# Nanobody substitutions against a glutaredoxin

The target is a glutaredoxin from Aeromonadaceae, a member of a family of small redox proteins. Its binding site spans helices and neighboring loops.

Target sequence: MSLPAVSDLNRLSLYMRPSCPYCVRVADFCGQAEIALENRNIAEGIHLEALMTGGGKRQVPCLQIIDDQGQSHWLYESLDIIGYLKQQFAI

Starting nanobody (VHH) sequence: QLQLVESGGGLVQAGGSLRLSCTASGSFYDMGWFRQGPGKEREFVASISVKSGKTYYVDSVKGRFTISRDNAKNTLYLQMNSLKSEDTAVYYCAANQSGSDHLFAHWGKGTRVTVSS

This is the structural model for those sequences.
């Protein structure tokens, strides 16, 4: 299933833990690409609950993508997240 | 049989340097260093992609630590410079054999680094 296209970083949130190696990979890419994602640390219970309810598994990194209808799509795997960001921001 | 064996830990004064080694058996997608300080949870320090050679670091060690790998010897290194007391920890070599974002599943026994003031 294709993921929604977005042009505004306000539609994107990265569910993460700072100590997660693959979260560091996404952060490193974003820093180099000058993409400032909203980070949601799952050490906070509200973010963990949102990840479990929406994404369905306790795994980070996970990108929440809010489409034009306000619906959330949940993208796992650091390489897939980086690939999506490259596509959306023409990198 | 997958084995990761660390060495090179020791006592060092603040501002000093130390180099850790990890000899590995087997093949992995990613290798890395983690550490656990007194009374703290284990935390990620640095990693290297075996295929691409790309390296990643937590902010607290950027510019001070360098991860590298000798492919011929299947050995992972961590060069630690400008050491601080907060770097005191048991350092673990770890590896991810799955190729996905699952946790590093293979761990060494650790090597202790103590940084005194």
């Amino acid at each position: 299933m294709s993921l929604p296209a977005v042009s505004d970083l306000n539609r994107l949130s990265l569910y993460m833990r700072p100590s997660c190696p693959y979260c560091v990979r996404v952060a490193d890419f974003c820093g180099q690409a000058e993409i400032a994602l909203e980070n949601r640390n799952i050490a906070e219970g509200i973010h963990l609950e949102a990840l479990m309810t929406g994404g369905g598994k306790r795994q980070v990194p996970c990108l929440q993508i809010i489409d034009d209808q306000g619906q959330s799509h949940w993208l796992y795997e650091s390489l897939d997240i980086i690939g999506y960001l490259k596509q959306q921001f023409a990198i | 049989q997958l084995q990761l064996v660390e060495s090179g830990g020791g006592l060092v004064q603040a501002g000093g340097s130390l180099r850790l080694s990890c000899t590995a058996s087997g093949s992995f997608y990613d290798m890395g260093w983690f550490r656990q300080g007194p009374g703290k949870e284990r935390e990620f320090v640095a990693s290297i992609s075996v295929k691409s050679g790309k390296t990643y670091y937590v902010d607290s060690v950027k510019g001070r630590f360098t991860i590298s790998r000798d492919n011929a010897k299947n050995t992972l290194y961590l060069q630690m410079n400008s050491l601080k007391s907060e770097d005191t920890a048991v350092y673990y070599c770890a590896a991810n054999q799955s190729g996905s974002d699952h946790l590093f599943a293979h761990w060494g026994k650790g090597t202790r680094v103590t940084v005194s003031s």

Numbering runs sequentially along each chain, without an antibody scheme. All structures and binding effects here are computed predictions, so experiments might show something different.

In the starting design, binder Phe34, Phe44 and Phe104 surround target Pro21, while binder Asp30, Asn96, Asp101 and Phe104 meet target Tyr22. Binder Asp30 and Lys54 form salt bridges with target Arg25 and Asp28, respectively. Below, residues belong to the binder unless marked as the target's, and each mutant is built from and compared with the running best.

## Leu103 to Glu

Q: Leu103 has no lasting target contact. Is changing it to Glu beneficial, detrimental or neutral?

A: Beneficial, as predicted by the model, and this mutant becomes the running best. Glu103 makes no lasting contact either, so contacts do not explain the gain.

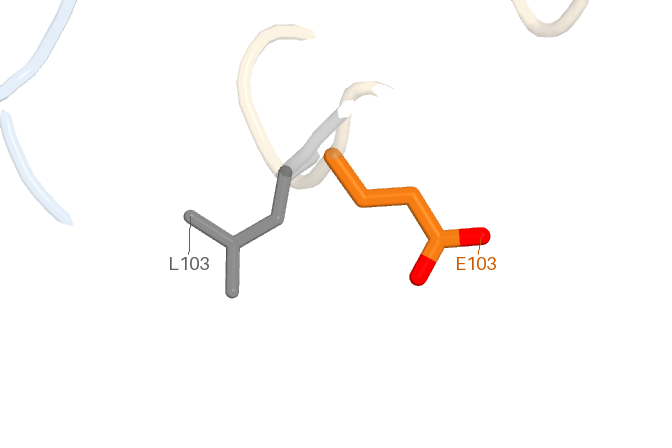
Leu103 to Glu, with the old side chain gray and the new one orange; target residues, otherwise blue, are too distant to appear. Only one of the repeated predictions is pictured each time, with dashes for its possible hydrogen bonds; the text follows the consensus of the predictions, so the two can differ.

## Asn96 to Glu and Phe104 to Tyr

Q: Asn96 hydrogen-bonds to target Tyr22, and Phe104 rests against target Pro21 and Tyr22. Do these substitutions strengthen or weaken the complex?

A: They weaken the modelled complex. Tyr104 keeps the packing, but Glu96 only grazes target Tyr22, and Asp30 loses hold of that residue. Disrupted hydrogen bonding probably outweighs the contacts gained elsewhere.

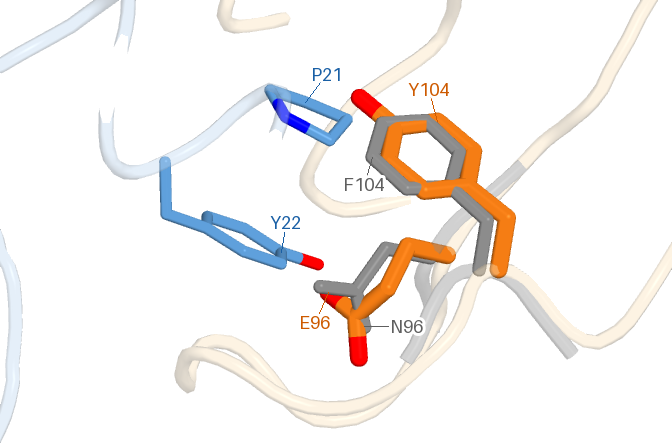
Asn96 to Glu and Phe104 to Tyr, with target Pro21 and Tyr22.

## Ser49 to Glu and Asn96 to Arg

Q: Ser49 has no stable target contact, while Asn96 bonds to target Tyr22. Is binding better after these substitutions, or not?

A: Not. Predicted binding is far worse, with no reliable pose. A long, positive arginine may fit poorly near target Arg25, though this mutant does not isolate it.

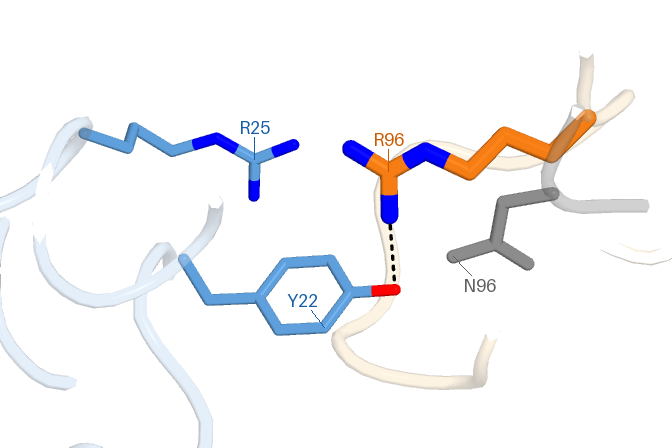
Asn96 to Arg, with target Tyr22 and Arg25.

## His102 to Pro

Q: His102 only brushes target Gln59. Should I prioritize Pro here when choosing binders to make?

A: No, expected binding falls sharply, and the nanobody cannot be placed with confidence. Proline restricts the backbone and removes its amide hydrogen, which may distort the loop carrying Asp101.

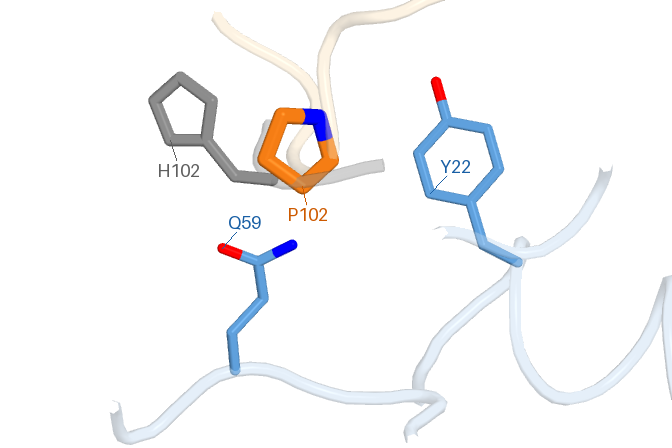
His102 to Pro, with target Tyr22 and Gln59.

## Lys54 to Arg and Tyr56 to Arg

Q: In the running best, Lys54 has no persistent target contact, and Tyr56 lies against target Arg25 and Asp28. Do two arginines hurt or help binding?

A: They hurt predicted binding badly, leaving the pose uncertain. Repulsion between Arg56 and target Arg25 is plausible, but either substitution could contribute.

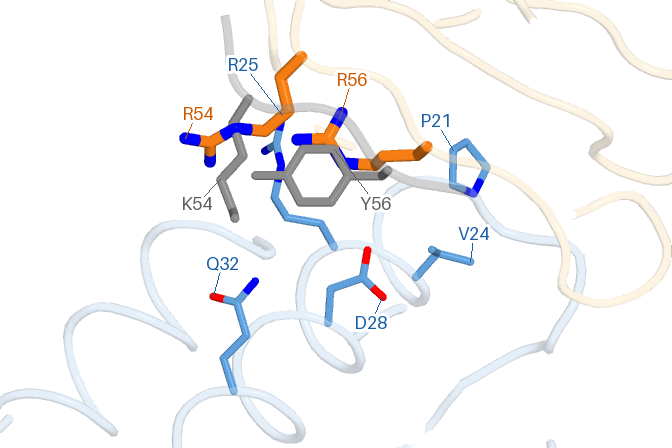
Lys54 to Arg and Tyr56 to Arg, with target residues including Arg25 and Asp28.

## Asn96 to Asp and His102 to Pro

Q: Asn96 bonds to target Tyr22, and His102 grazes target Gln59. Which label fits this pair: beneficial, detrimental or neutral?

A: Strongly detrimental in the prediction. No dependable pose emerges. Pro102 does similar damage alone, so this says little about Asp96.

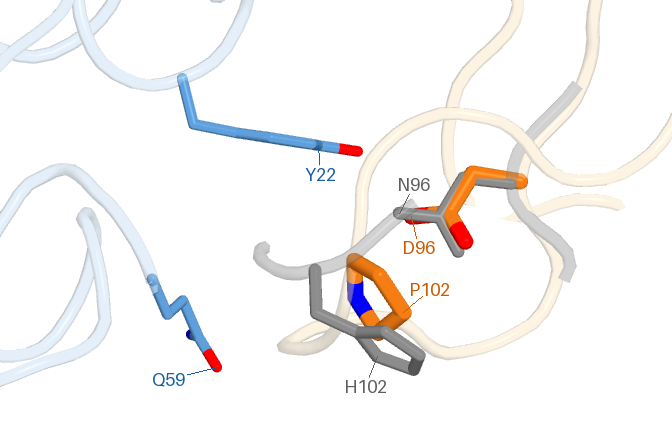
Asn96 to Asp and His102 to Pro, overlaid on the earlier pose, with target Tyr22 and Gln59.

## Ser100 to Asn and Asp101 to Thr

Q: Ser100 skims target Tyr22 and Glu77. Asp101 packs against both and hydrogen-bonds to the side chain and backbone of target Ser78. Does this pair strengthen or weaken the complex?

A: It weakens the computed complex. Asn100 stays peripheral. Thr101 bonds to target Glu77 and the backbone of target Ser78, but loses that serine's side chain, which may explain the decline.

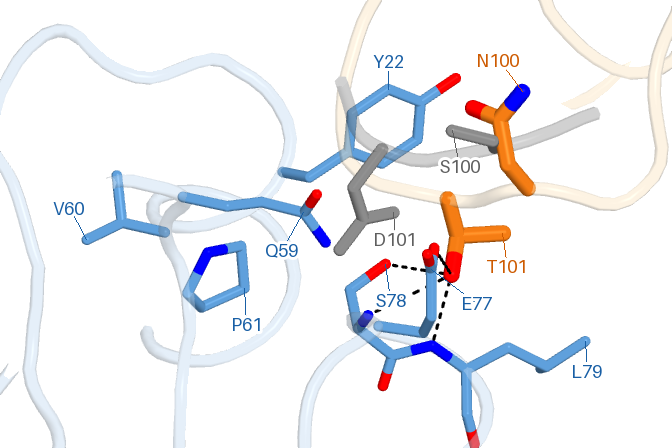
Ser100 to Asn and Asp101 to Thr, with target residues including Tyr22, Glu77 and Ser78.

## Tyr56 to Asp and Phe104 to Met

Q: Tyr56 leans on target Arg25 and Asp28, and Phe104 on target Pro21 and Tyr22. Is binding better with Asp and Met, or not?

A: No, it is predicted to be much worse, and the pose is unresolved. Removing both rings probably costs packing in separate parts of the site.

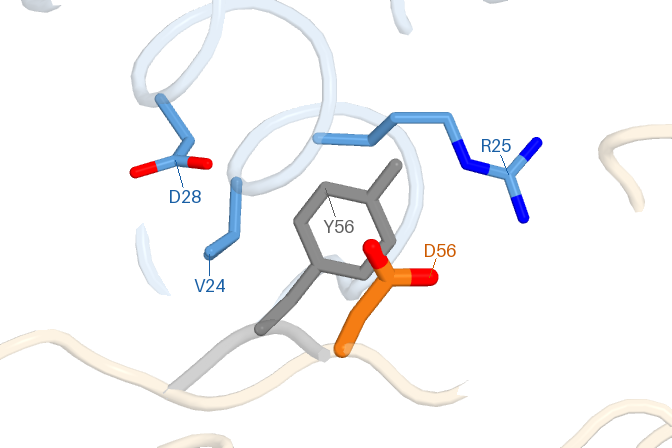
Tyr56 to Asp, with target Val24, Arg25 and Asp28.

## Ser49 to Glu and His102 to Glu

Q: Ser49 lacks a lasting contact, and His102 just reaches target Gln59. Should I prioritize this double glutamate mutant?

A: Yes, predicted binding rises, and it becomes the running best. Glu49 forms a salt bridge with target Arg25, while Glu102 brushes target Tyr22 and Gln59. Glu103 now pairs with target Arg17, and Phe44 packs against target Ser19. Better charge matching is the likely reason, although neither substitution can take sole credit.

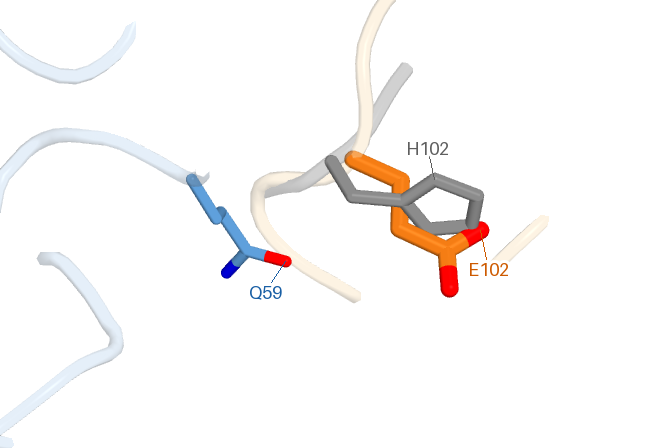
His102 to Glu, with target Gln59.

## Asp101 to Val

Q: Asp101 now nestles among target Tyr22, Gln59, Pro61, Glu77 and Ser78, hydrogen-bonding to the last two. Does Val hurt or help?

A: It hurts modelled binding severely. Val101 holds no stable contact, the pose shifts, and Glu103 loses target Arg17. Valine's side chain cannot hydrogen-bond, so the loop probably loses an anchor.

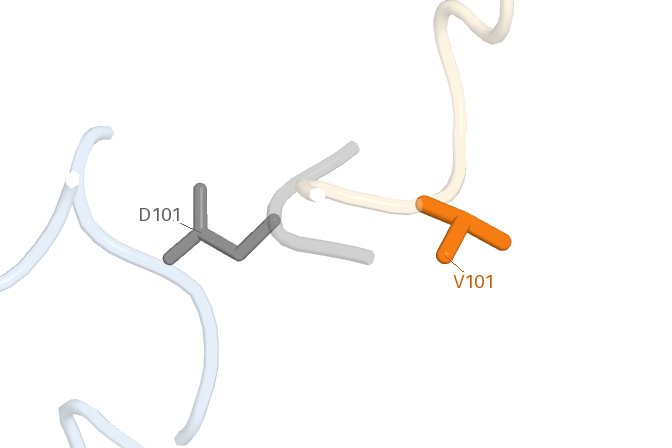
Asp101 to Val, with the old binder overlaid on the new pose and no target residue near enough to draw.

## Glu49 to Arg and Tyr56 to Phe

Q: Glu49 pairs with target Arg25, and Tyr56 rests on target Arg25 and Asp28. Are these substitutions beneficial, detrimental or neutral?

A: Detrimental, by prediction. Phe56 preserves the packing, but Arg49 puts positive charge beside target Arg25. Asp30 also loses target Tyr22, and Glu103 loses target Arg17. The charge reversal is the likelier cause, though it is not tested alone.

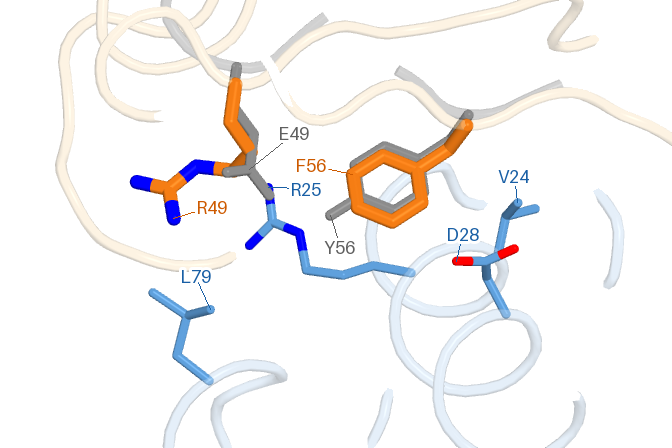
Glu49 to Arg and Tyr56 to Phe, with target residues including Arg25 and Asp28.

## Asp101 to Ile

Q: Asp101 bonds to target Ser78 and lies against target Tyr22. Does Ile strengthen or weaken the complex?

A: It greatly weakens the predicted complex. Ile101 makes no lasting contact, and Glu102 instead meets target Tyr22 and Arg25. Extra hydrophobic bulk apparently cannot replace the hydrogen bonds.

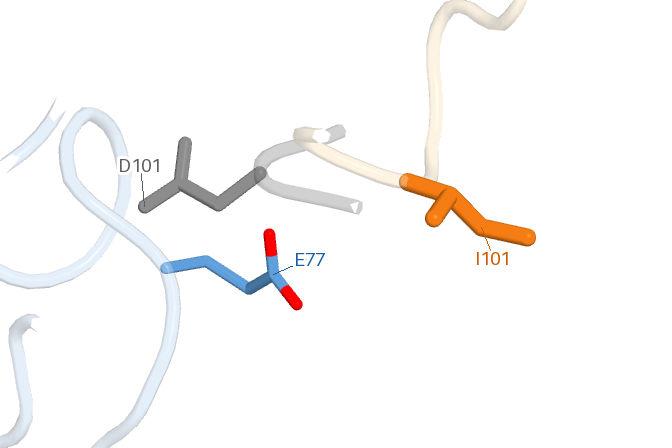
Asp101 to Ile, with target Glu77 and the old binder overlaid on the new pose.

## Asp30 to Tyr and Ser100 to Ala

Q: Asp30 hydrogen-bonds to target Tyr22 and pairs with target Arg25, while Ser100 skims target Tyr22 and Glu77. Is binding better afterward, or not?

A: Not. Computed binding is worse. Tyr30 packs against both former partners without the polar bonds, Ala100 remains peripheral, and Glu103 loses target Arg17. The missing Asp30 carboxylate probably matters most.

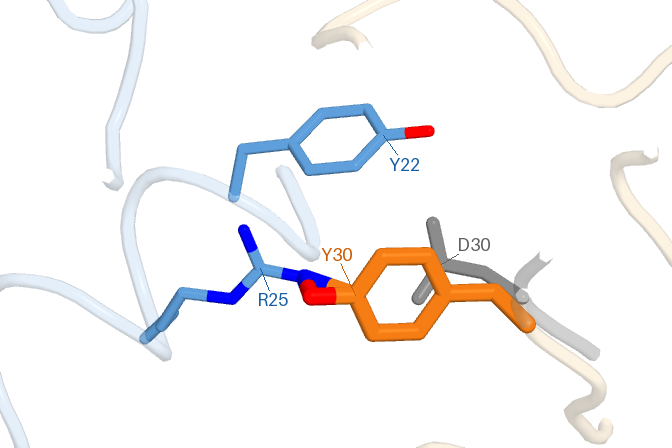
Asp30 to Tyr, with target Tyr22 and Arg25.

## Asp101 to Arg

Q: Asp101 bonds to target Ser78 but sits near the like charge of target Glu77. Should I prioritize Arg here?

A: No, expected binding drops steeply. Arg101 finds no stable partner, and Glu103 loses target Arg17. Arginine may be too long for this niche, whatever its charge could offer.

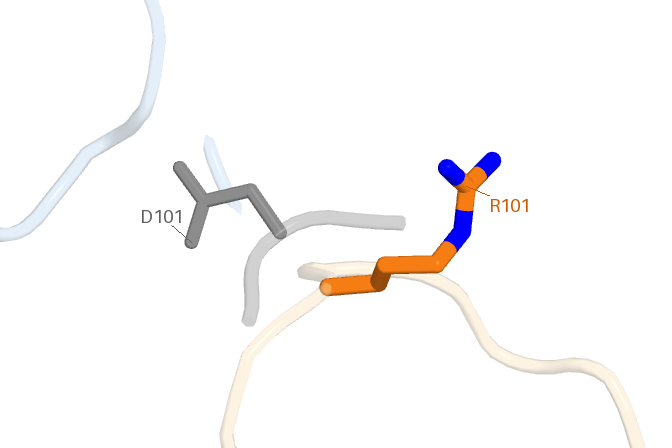
Asp101 to Arg, with the old binder overlaid on the new pose and no target residue within drawing range.

## Asp30 to Asn and Phe104 to Leu

Q: Asp30 links target Tyr22 and Arg25, and Phe104 covers target Pro21 and Tyr22. Do these substitutions hurt or help?

A: They hurt in the model. Asn30 trades the salt bridge with target Arg25 for a hydrogen bond and loses its bond to target Tyr22. Leu104 scarcely reaches the ring's former partners. Lost charge and looser packing may both contribute.

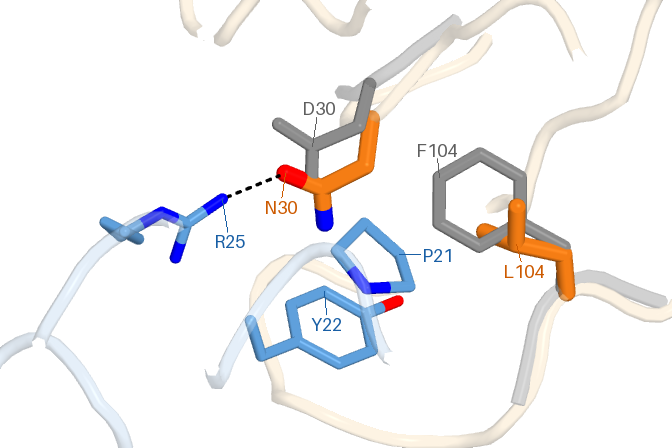
Asp30 to Asn and Phe104 to Leu, with target Pro21, Tyr22 and Arg25.

## Tyr56 to Asp and Phe104 to Val

Q: Tyr56 contacts target Arg25 and Asp28, and Phe104 contacts target Pro21 and Tyr22. Is this pair beneficial, detrimental or neutral?

A: Highly detrimental to predicted binding, with no trustworthy pose. As with Asp56 and Met104, losing both rings probably removes too much packing.

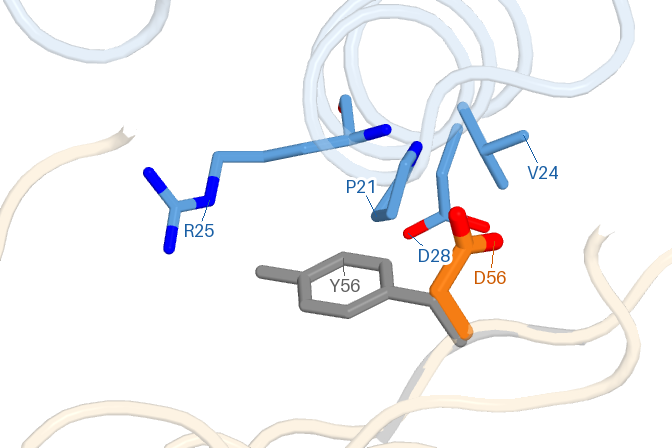
Tyr56 to Asp, overlaid on the earlier pose, with target Pro21, Val24, Arg25 and Asp28.

## Tyr56 to Asp and Asp101 to Glu

Q: Tyr56 lies along target Arg25 and Asp28, while Asp101 bonds to target Ser78. Do these substitutions strengthen or weaken the complex?

A: They weaken it in the prediction. Glu101 keeps the bonds to target Ser78, and both new acids pair with target Arg25, which Asp30 no longer does. Asp56 and Asp59 sit near target Asp28, so repulsion may offset the new salt bridges.

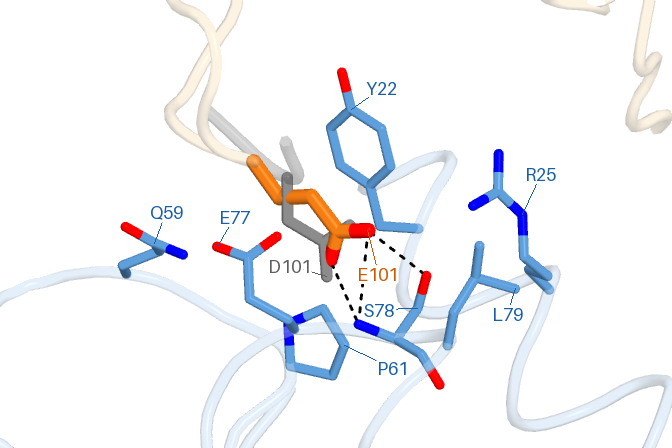
Asp101 to Glu, with target residues including Arg25, Glu77 and Ser78.

## Phe28 to Ala and Ser100 to Thr

Q: Binder Phe28 has no persistent target contact, and Ser100 grazes target Tyr22 and Glu77. Is binding better with Ala and Thr, or not?

A: Better, the model predicts, and this mutant becomes the running best. The contacts at both positions are unchanged, leaving the gain unexplained.

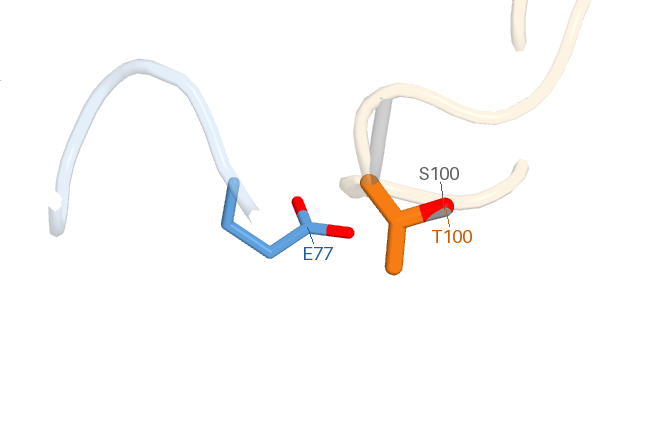
Ser100 to Thr, with target Glu77.

## Tyr56 to Val

Q: Tyr56 still rests on target Arg25 and Asp28. Should I prioritize Val here?

A: There is no particular reason to, since predicted binding is about the same, and the running best keeps Tyr56. Val56 packs against target Val24 and Arg25, while Lys62 gains a salt bridge with target Asp28. These contacts may compensate for the ring.

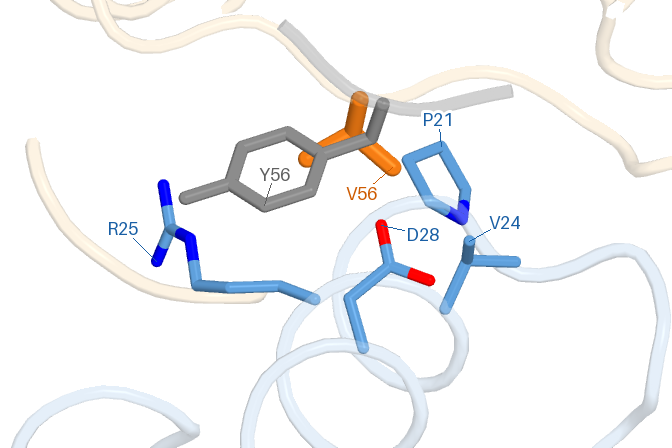
Tyr56 to Val, with target Pro21, Val24, Arg25 and Asp28.

## The overall best design

The best design carries Phe28 to Ala, Ser49 to Glu, Ser100 to Thr, His102 to Glu and Leu103 to Glu. It is predicted to bind far better than the start, with a confidently modelled interface.

Final sequence: QLQLVESGGGLVQAGGSLRLSCTASGSAYDMGWFRQGPGKEREFVASIEVKSGKTYYVDSVKGRFTISRDNAKNTLYLQMNSLKSEDTAVYYCAANQSGTDEEFAHWGKGTRVTVSS

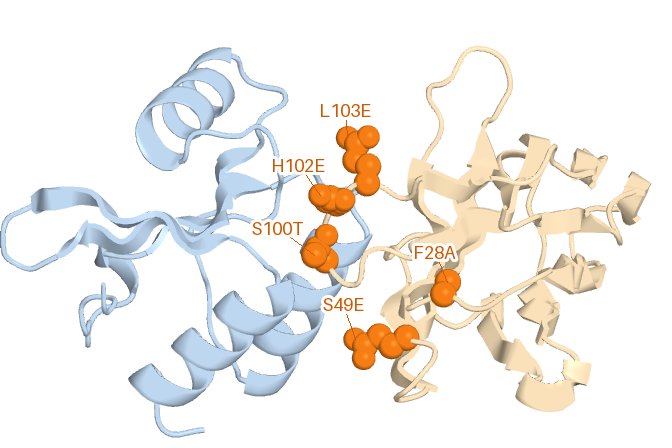
The final complex, with the target pale blue, the binder pale orange and side chains that differ from the start as orange spheres.

## What this target wants from a binder

The predictions favor a polar anchor at binder position 101, with Asp the best tried for bonding to target Ser78. They also favor Asp30 and Asn96 as hydrogen-bond partners for target Tyr22, and aromatic packing by Phe34, Phe44 and Phe104 around target Pro21, although positions 34 and 44 are never varied.

Acids are favored opposite the target's arginines: Asp30 and Glu49 for target Arg25, and Glu103 for target Arg17. Position 56 appears to need an uncharged packing side chain, with Tyr and Val about equal.

The clearest predicted penalties come from Val, Ile or Arg at 101 and Pro at 102. Paired substitutions also argue, less directly, against charged residues at 56 or 96, positive charge at 49, and giving up Asp30 or Phe104.